The target was an OmpH family outer membrane protein from a Saprospiraceae bacterium.

Target sequence: MKHLFMVFFLFFIGFTMNGQKNITFINQQVENLEIQLVKKGEHLKLTTLQLEELSKIFNEKFERVQTVLAKYSVKSEVSKEMTKIEDEFTPKVESILTFNQRLALHNERKKPVKSSLE

Starting nanobody, numbered sequentially along its chain: QVQLVESGGGLVQAGGSLRLSCAASGNIRPVRTMGWYRQTPGSQRELVATILLISGALAGNTNYVDSVKGRFTISGDNAKNTVYLQMSSLKPEDTAVYYCNLRQIVVEEIKRYDYWGQGTQVTVSS

In silico complex, binder last:
């Protein structure tokens, strides 16, 4: 999960279009979320209503990312602040999802934990 | 308005390799997901591998189903709107029709567009 954050950050920084930065960011976040869901089944794809709500959430996330990039220049401080953003926005995103969609994301993150906790 | 042309399928012995390619043309948006799905008779299509492509970016985020990790590699040529699936260490259970997919979610319209190729047969003999 946290390694996806660094990949998104690099893509966003390296891809800048005048007047379209927030839309490109939102599209990237939505596309990545959808593929994680459909890995467990096409029926788990985002609904139209979810796409609309997520666009608002990811636009808010975009603004927070821009604030961090404007305020911090040291890589370790930027990384720390980006982790805080991920921790803040993950619950907001998950609150939009159905139980089965959240279960699909949870199983992707925690596959080996069950065998180690017996 | 998007056309997908697949190539590279065929018959191969177990342990062998194949390389699939899929070229997309038409109205391609700057952010899209391309990839491969496969289907056997009587089953639903299942995701194999995807790559997230962003115009002007050098690297794409890749995803694989667990059964192909370490054996299959997806790659893309962003400028040509083309993706490749390098399949190695092929097993009889990889036998399927492989479909190229292009998905683009257009957030300003709150719409999803999915495009599919015609499919290419991959047959792995024991």
């Amino acid at each position: 999960m946290k390694h996806l954050f660094m990949v998104f950050f690099l893509f966003f920084i390296g891809f800048t279009m005048n007047g379209q930065k927030n839309i490109t960011f939102i599209n990237q976040q939505v596309e990545n979320l959808e593929i994680q869901l459909v890995k467990k089944g096409e029926h788990l794809k985002l609904t139209t209503l979810q796409l609309e709500e997520l666009s608002k959430i990811f636009n808010e996330k975009f603004e927070r990312v821009q604030t961090v990039l404007a305020k911090y220049s040291v890589k370790s401080e930027v990384s720390k602040e980006m982790t805080k953003i991920e921790d803040e926005f993950t619950p907001k995103v998950e609150s939009i999802l159905t139980f089965n969609q959240r279960l699909a994301l949870h199983n992707e993150r925690k596959k080996p934990v069950k065998s180690s906790l017996e | 308005q998007v056309q997908l042309v697949e190539s590279g399928g065929g018959l191969v012995q177990a342990g062998g390799s194949l390389r699939l390619s899929c070229a997309a043309s038409g109205n391609i948006r700057p952010v899209r997901t391309m990839g491969w799905y496969r289907q056997t008779p009587g089953s639903q299509r299942e995701l194999v591998a995807t790559i997230l492509l962003i115009s002007g970016a050098l690297a794409g985020n890749t995803n694989y189903v667990d059964s192909v990790k370490g054996r299959f590699t997806i790659s893309g040529d962003n400028a040509k709107n083309t993706v490749y699936l390098q399949m190695s260490s092929l097993k009889p259970e990889d036998t399927a029709v492989y479909y190229c997919n292009l998905r683009q979610i257009v957030v300003e319209e709150i719409k999803r567009y999915d495009y599919w190729g015609q499919g290419t047969q991959v047959t792995v003999s024991s």

All structures and binding changes here were computed by modelling each variant's interface, and none was measured.

The predicted verdict on the nanobody mutations V31T+I105L+V107M was greatly reduced binding. V31 in CDR1 had rested on target N27, while I105 and V107 in CDR3 had lain along the target helix, making backbone hydrogen bonds to E31 and N27, respectively. The variant could not be placed reliably, and no single mutation could be blamed. The starting design remained the incumbent.

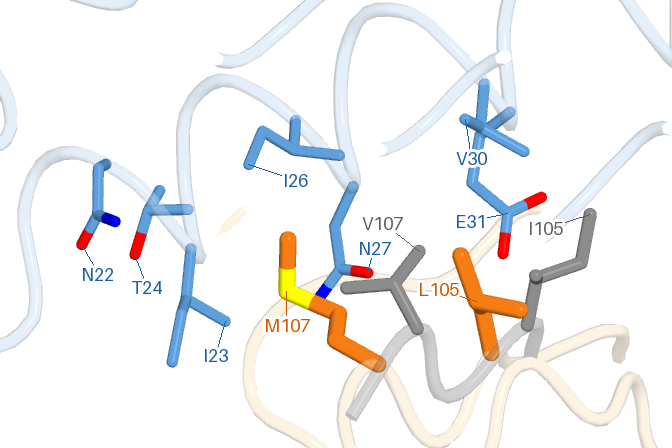
I105L and V107M overlaid on the earlier pose near target N27, V30 and E31, with old side chains gray, new ones orange and target residues blue. The close-ups each come from a single predicted structure, whose polar contacts are dashed; the text goes by what most predictions agree on, which may be fewer bonds.

The interaction made by the S55P variant was predicted to gain strength over the incumbent. This CDR2 serine had only grazed target F15, and proline found no lasting partner. Elsewhere, binder T33 and N63 gained contact with target I35 as L47 lost it, and binder L52 reached target N32. Proline restricts the backbone, so it may have helped by shaping the loop. S55P was carried forward.

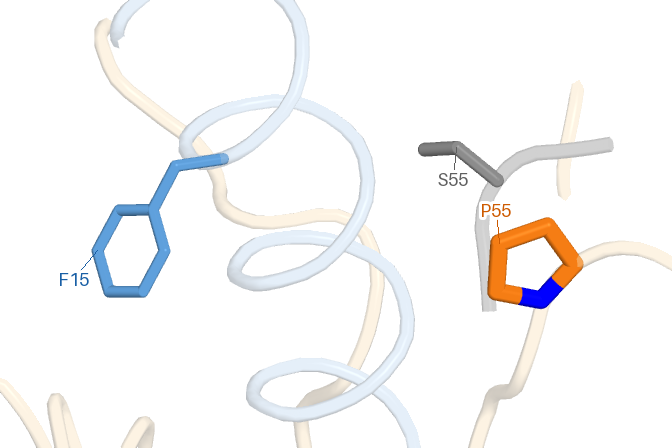
S55P, shown with target F15.

In this binder, I110L did not appreciably alter predicted binding. The CDR3 isoleucine had covered target T48, L51 and E52, and leucine kept the latter two. An equally large hydrophobic side chain apparently served about as well, but it was not adopted.

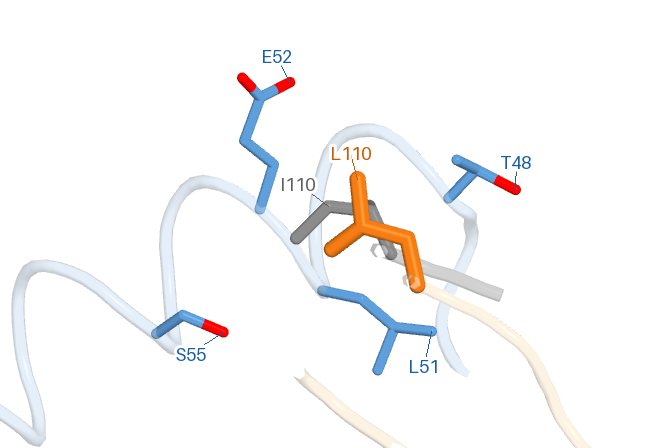
I110L with target T48, L51, E52 and S55.

After V31L+I54L+R112N, the binder was expected to bind far more loosely. V31 had touched target N27, Q28 and E31, and I54 in CDR2 had met Q28. R112 in CDR3 had formed a salt bridge with target E34 and a hydrogen bond to the L46 backbone, despite lying against positively charged K45. Asparagine could not replace that charge pairing, but with three mutations and no dependable structure, the cause remained open.

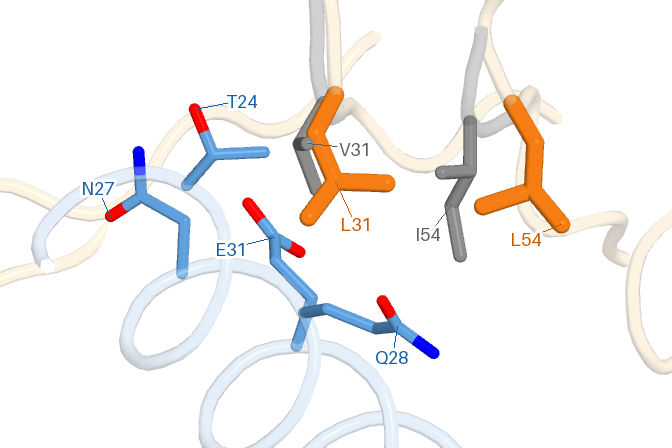
V31L and I54L overlaid on the earlier pose with target T24, N27, Q28 and E31.

The computed binding outlook for I105S was strongly negative. Isoleucine had nestled among target V30, L51, E31 and E34, whose glutamate side chains offer nonpolar stems as well as charged tips. Serine was probably too small and polar to cover this patch, and no credible complex emerged.

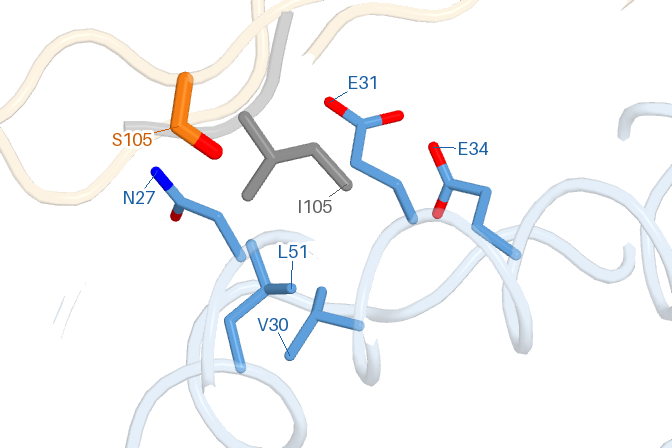
I105S overlaid on the earlier pose with target N27, V30, E31, E34 and L51.

For T33H+L52D+L58F, the modelled verdict was sharply reduced binding. T33 in CDR1 had hydrogen-bonded to target E31 and touched I35. In CDR2, L52 had leaned on target E31 and N32, while L58 had no regular partner. Aspartate beside E31 could have caused repulsion, although the variant's uncertain placement left that untested.

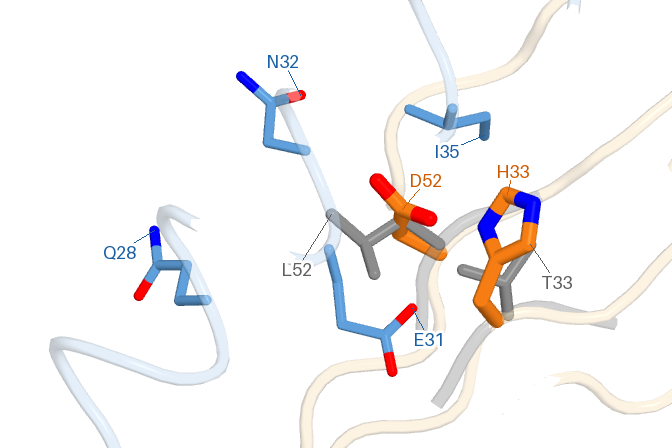
L52D and T33H overlaid on the earlier pose with target Q28, E31, N32 and I35.

The interaction made by the I105E variant lost much of its predicted strength, and its binding mode was unresolved. Glutamate would have brought negative charge beside target E31 and E34 while removing hydrophobic cover from V30 and L51. Together with serine, it suggested that this site needed a nonpolar occupant.

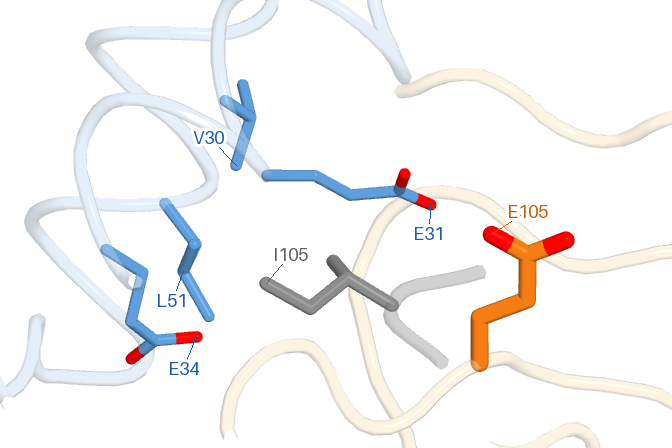
I105E with target V30, E31, E34 and L51.

In this binder, V107L boosted predicted binding. Valine had contacted target I23, I26 and N27, whereas leucine kept only I26 and N27. Meanwhile, framework L47 met target I35 and K39, binder R103 settled against target E34, and binder N63 left I35. The local contacts did not explain the gain, which may have come from these wider adjustments. This variant became the incumbent.

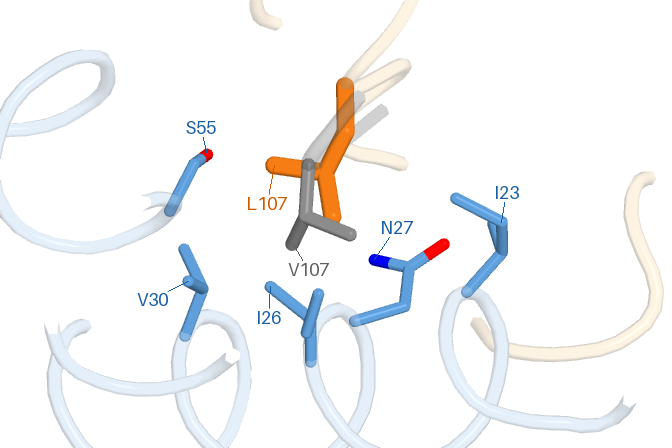
V107L with target I23, I26, N27, V30 and S55.

After L52Y+I105Q+L107T, modelled binding was far looser. The original side chains had lain against target E31, the V30 and L51 patch, and I26 and N27, respectively. All three replacements introduced polar groups, and the nanobody had no well-defined position. This fitted the earlier losses at binder position 105 without isolating its role.

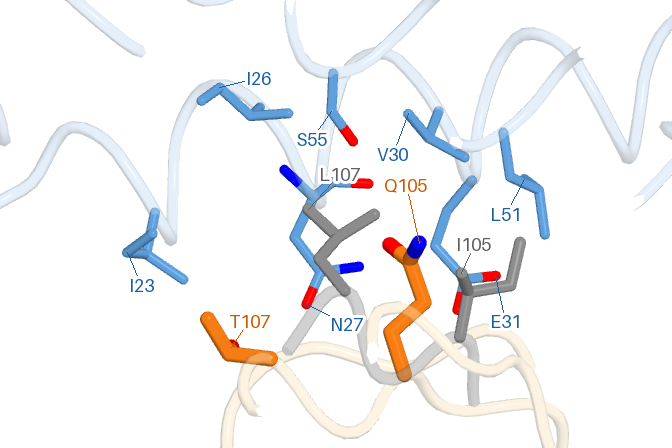
I105Q and L107T overlaid on the earlier pose with target residues including I26, N27, V30 and L51.

For R103F, the predicted binding outlook was very poor. This CDR3 arginine had formed salt bridges with target E34 and E42. Phenylalanine offered bulk without charge, and no trustworthy arrangement was found, suggesting that these acidic residues favored a positive partner.

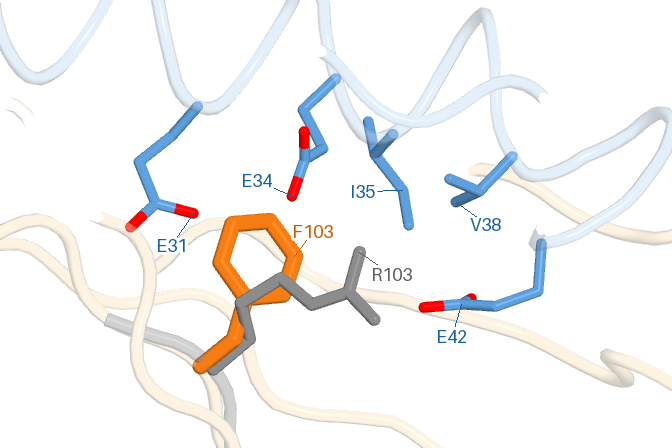
R103F overlaid on the earlier pose with target E31, E34, I35, V38 and E42.

The computed verdict on T33Y+Q104R+L107Y was a steep fall in binding. T33 had engaged target E31 and I35, Q104 in CDR3 had just brushed E31, and L107 had rested on I26 and N27. The larger replacements might have crowded the helix, but the complex was too uncertain to show which mattered.

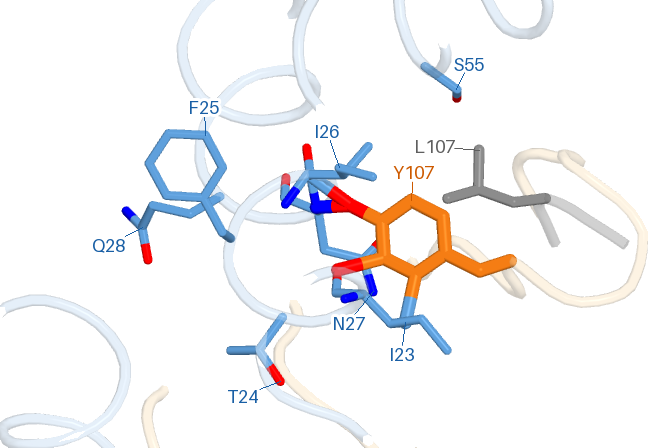
L107Y with target I23 through Q28 and S55.

The V31N variant's interaction was predicted to be much weaker than the incumbent's. Valine had sat against target T24, N27 and Q28, and asparagine yielded no reliable fit. Although those neighbors were polar, they apparently suited a compact nonpolar group better than an amide needing well-aligned hydrogen bonds.

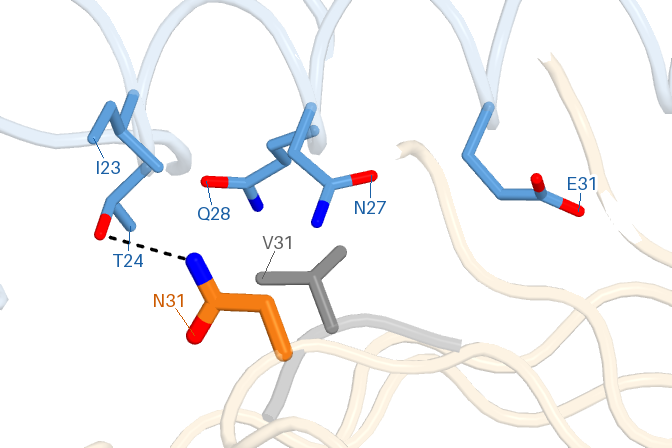
V31N with target I23, T24, N27, Q28 and E31.

In this binder, L52Q+A59L+I105F severely reduced expected binding. L52 had touched target E31, A59 in CDR2 had lacked a consistent partner, and I105 had covered the V30 and L51 patch. Phenylalanine preserved hydrophobicity but changed shape. It may have fitted poorly, though the companion mutations and an unresolved complex prevented a firm conclusion.

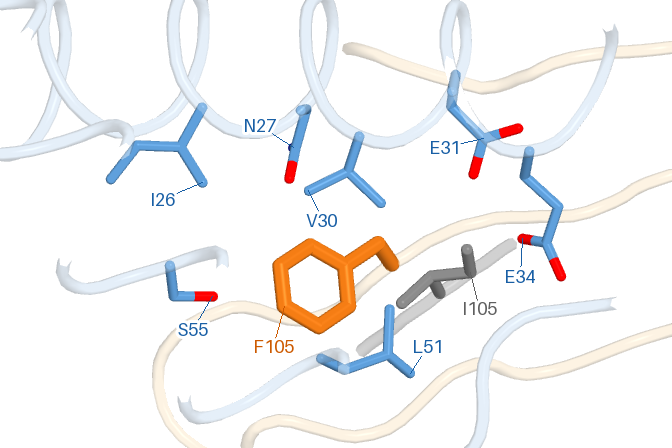
I105F with target residues including V30, E31, E34 and L51.

After A57P, the nanobody was predicted to bind much as before. Neither alanine nor proline at this CDR2 position held a persistent contact. Neighboring L58 picked up target F11, while binder L47 lost target I35. The loop seemingly tolerated proline here without benefit, and the incumbent stayed.

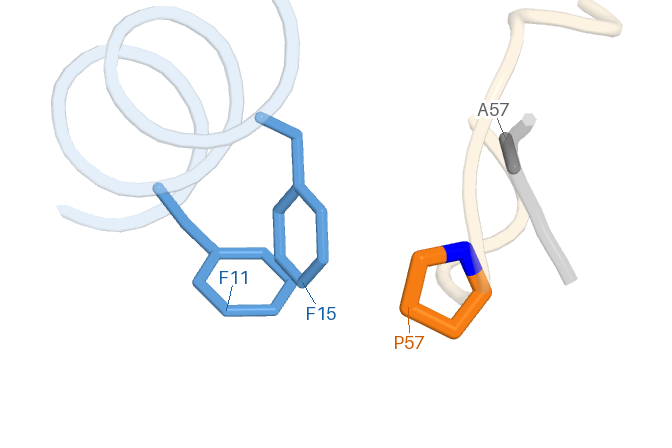
A57P with target F11 and F15.

The modelled binding outlook for L52V was negative. Valine kept leucine's contact with target E31 and added I35, which binder N63 also reached. However, binder L47 lost target I35 and K39, and R103 lost its close fit against E34. These wider losses may have outweighed the shorter side chain's local gain.

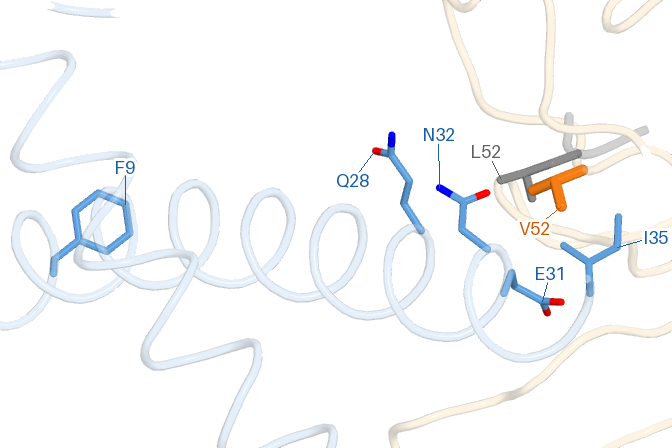
L52V with target F9, Q28, E31, N32 and I35.

The predicted verdict on T33Q+I54Q+L107V was improved binding. Q33 kept contact with target I35 but gave up threonine's hydrogen bond to E31. Q54 replaced a nonpolar contact with hydrogen bonds to target Q28 and N32, a natural pairing of amides. The restored V107 touched target I26, N27 and V30 and bonded to N27 through its backbone.

The nanobody also shifted: binder L52 and N61 reached target I35, and N61 hydrogen-bonded to Q36, while binder V31 left N27 and L47 left I35 and K39. No mutation could take sole credit, and all three were carried forward.

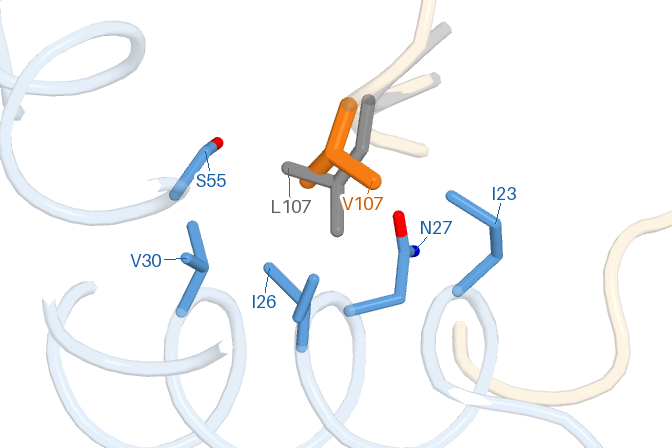
L107V with target I23, I26, N27, V30 and S55.

The interaction made by R29N+G56T+V107S was computed to lose a great deal of strength. N29 in CDR1 and T56 in CDR2 only skimmed target N27 and Q28, respectively, replacing residues that had also made little contact. S107 hydrogen-bonded to N27 but abandoned target I26 and V30, and binder I105 lost E34. Reduced hydrophobic cover was a plausible, though not isolated, cause, and the incumbent stood.

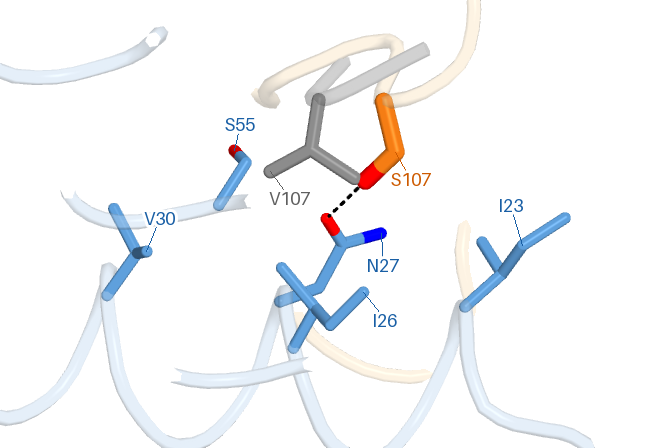
V107S with target I23, I26, N27, V30 and S55.

In this binder, P55N reduced predicted binding. Proline had scarcely reached target Q28, and asparagine made no sustained contact. Binder Q54 lost its hydrogen bond to target N32, N61 switched its bond from Q36 to N32, and R29 gained one to N27. As with serine, the comparison suggested that proline helped indirectly by holding CDR2 in shape.

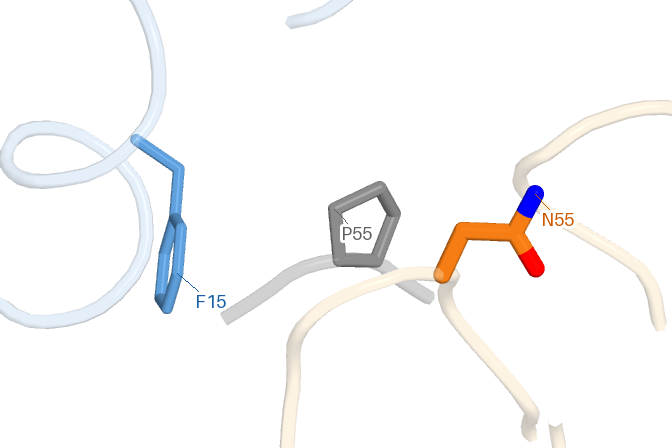
P55N, shown with target F15.

The best design overall therefore carried T33Q+I54Q+S55P, with position 107 returned to valine. Its predicted binding was far better than that of the start, and its interface was modelled with moderate confidence.

Final nanobody: QVQLVESGGGLVQAGGSLRLSCAASGNIRPVRQMGWYRQTPGSQRELVATILLQPGALAGNTNYVDSVKGRFTISGDNAKNTVYLQMSSLKPEDTAVYYCNLRQIVVEEIKRYDYWGQGTQVTVSS

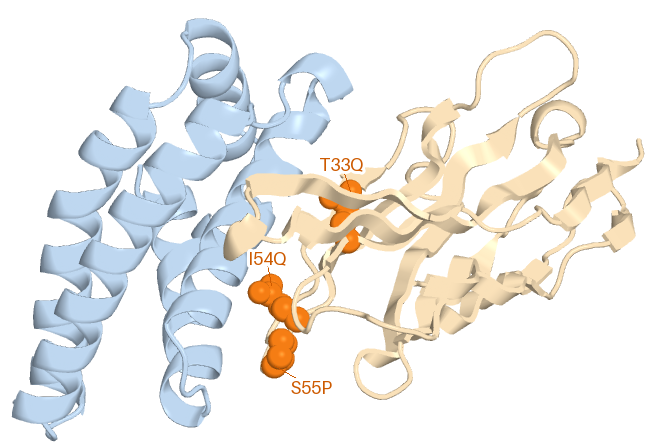
The final complex, with the target pale blue, the binder pale orange and side chains that differ from the start as orange spheres.

The predictions favored a CDR3 that laid aliphatic side chains along the target's helices: I105 against V30 and L51, valine or leucine at 107 against I26, and isoleucine or leucine at 110 against L51 and E52. Backbone hydrogen bonds to target N27 and E31 accompanied this fit. Positive charge complemented it, with binder R103 paired to target E42 and R112 to E34, although only R103 was tested alone.

In the other loops, the predictions favored compact, nonpolar V31, leucine over valine at 52, and proline at 55. Binder Q33 against target I35 and Q54 bonding to Q28 and N32 were supported only in combination. The clearest things to avoid were a small polar or acidic side chain at binder position 105, asparagine at 31 or 55, and an aromatic ring in place of the charge at 103.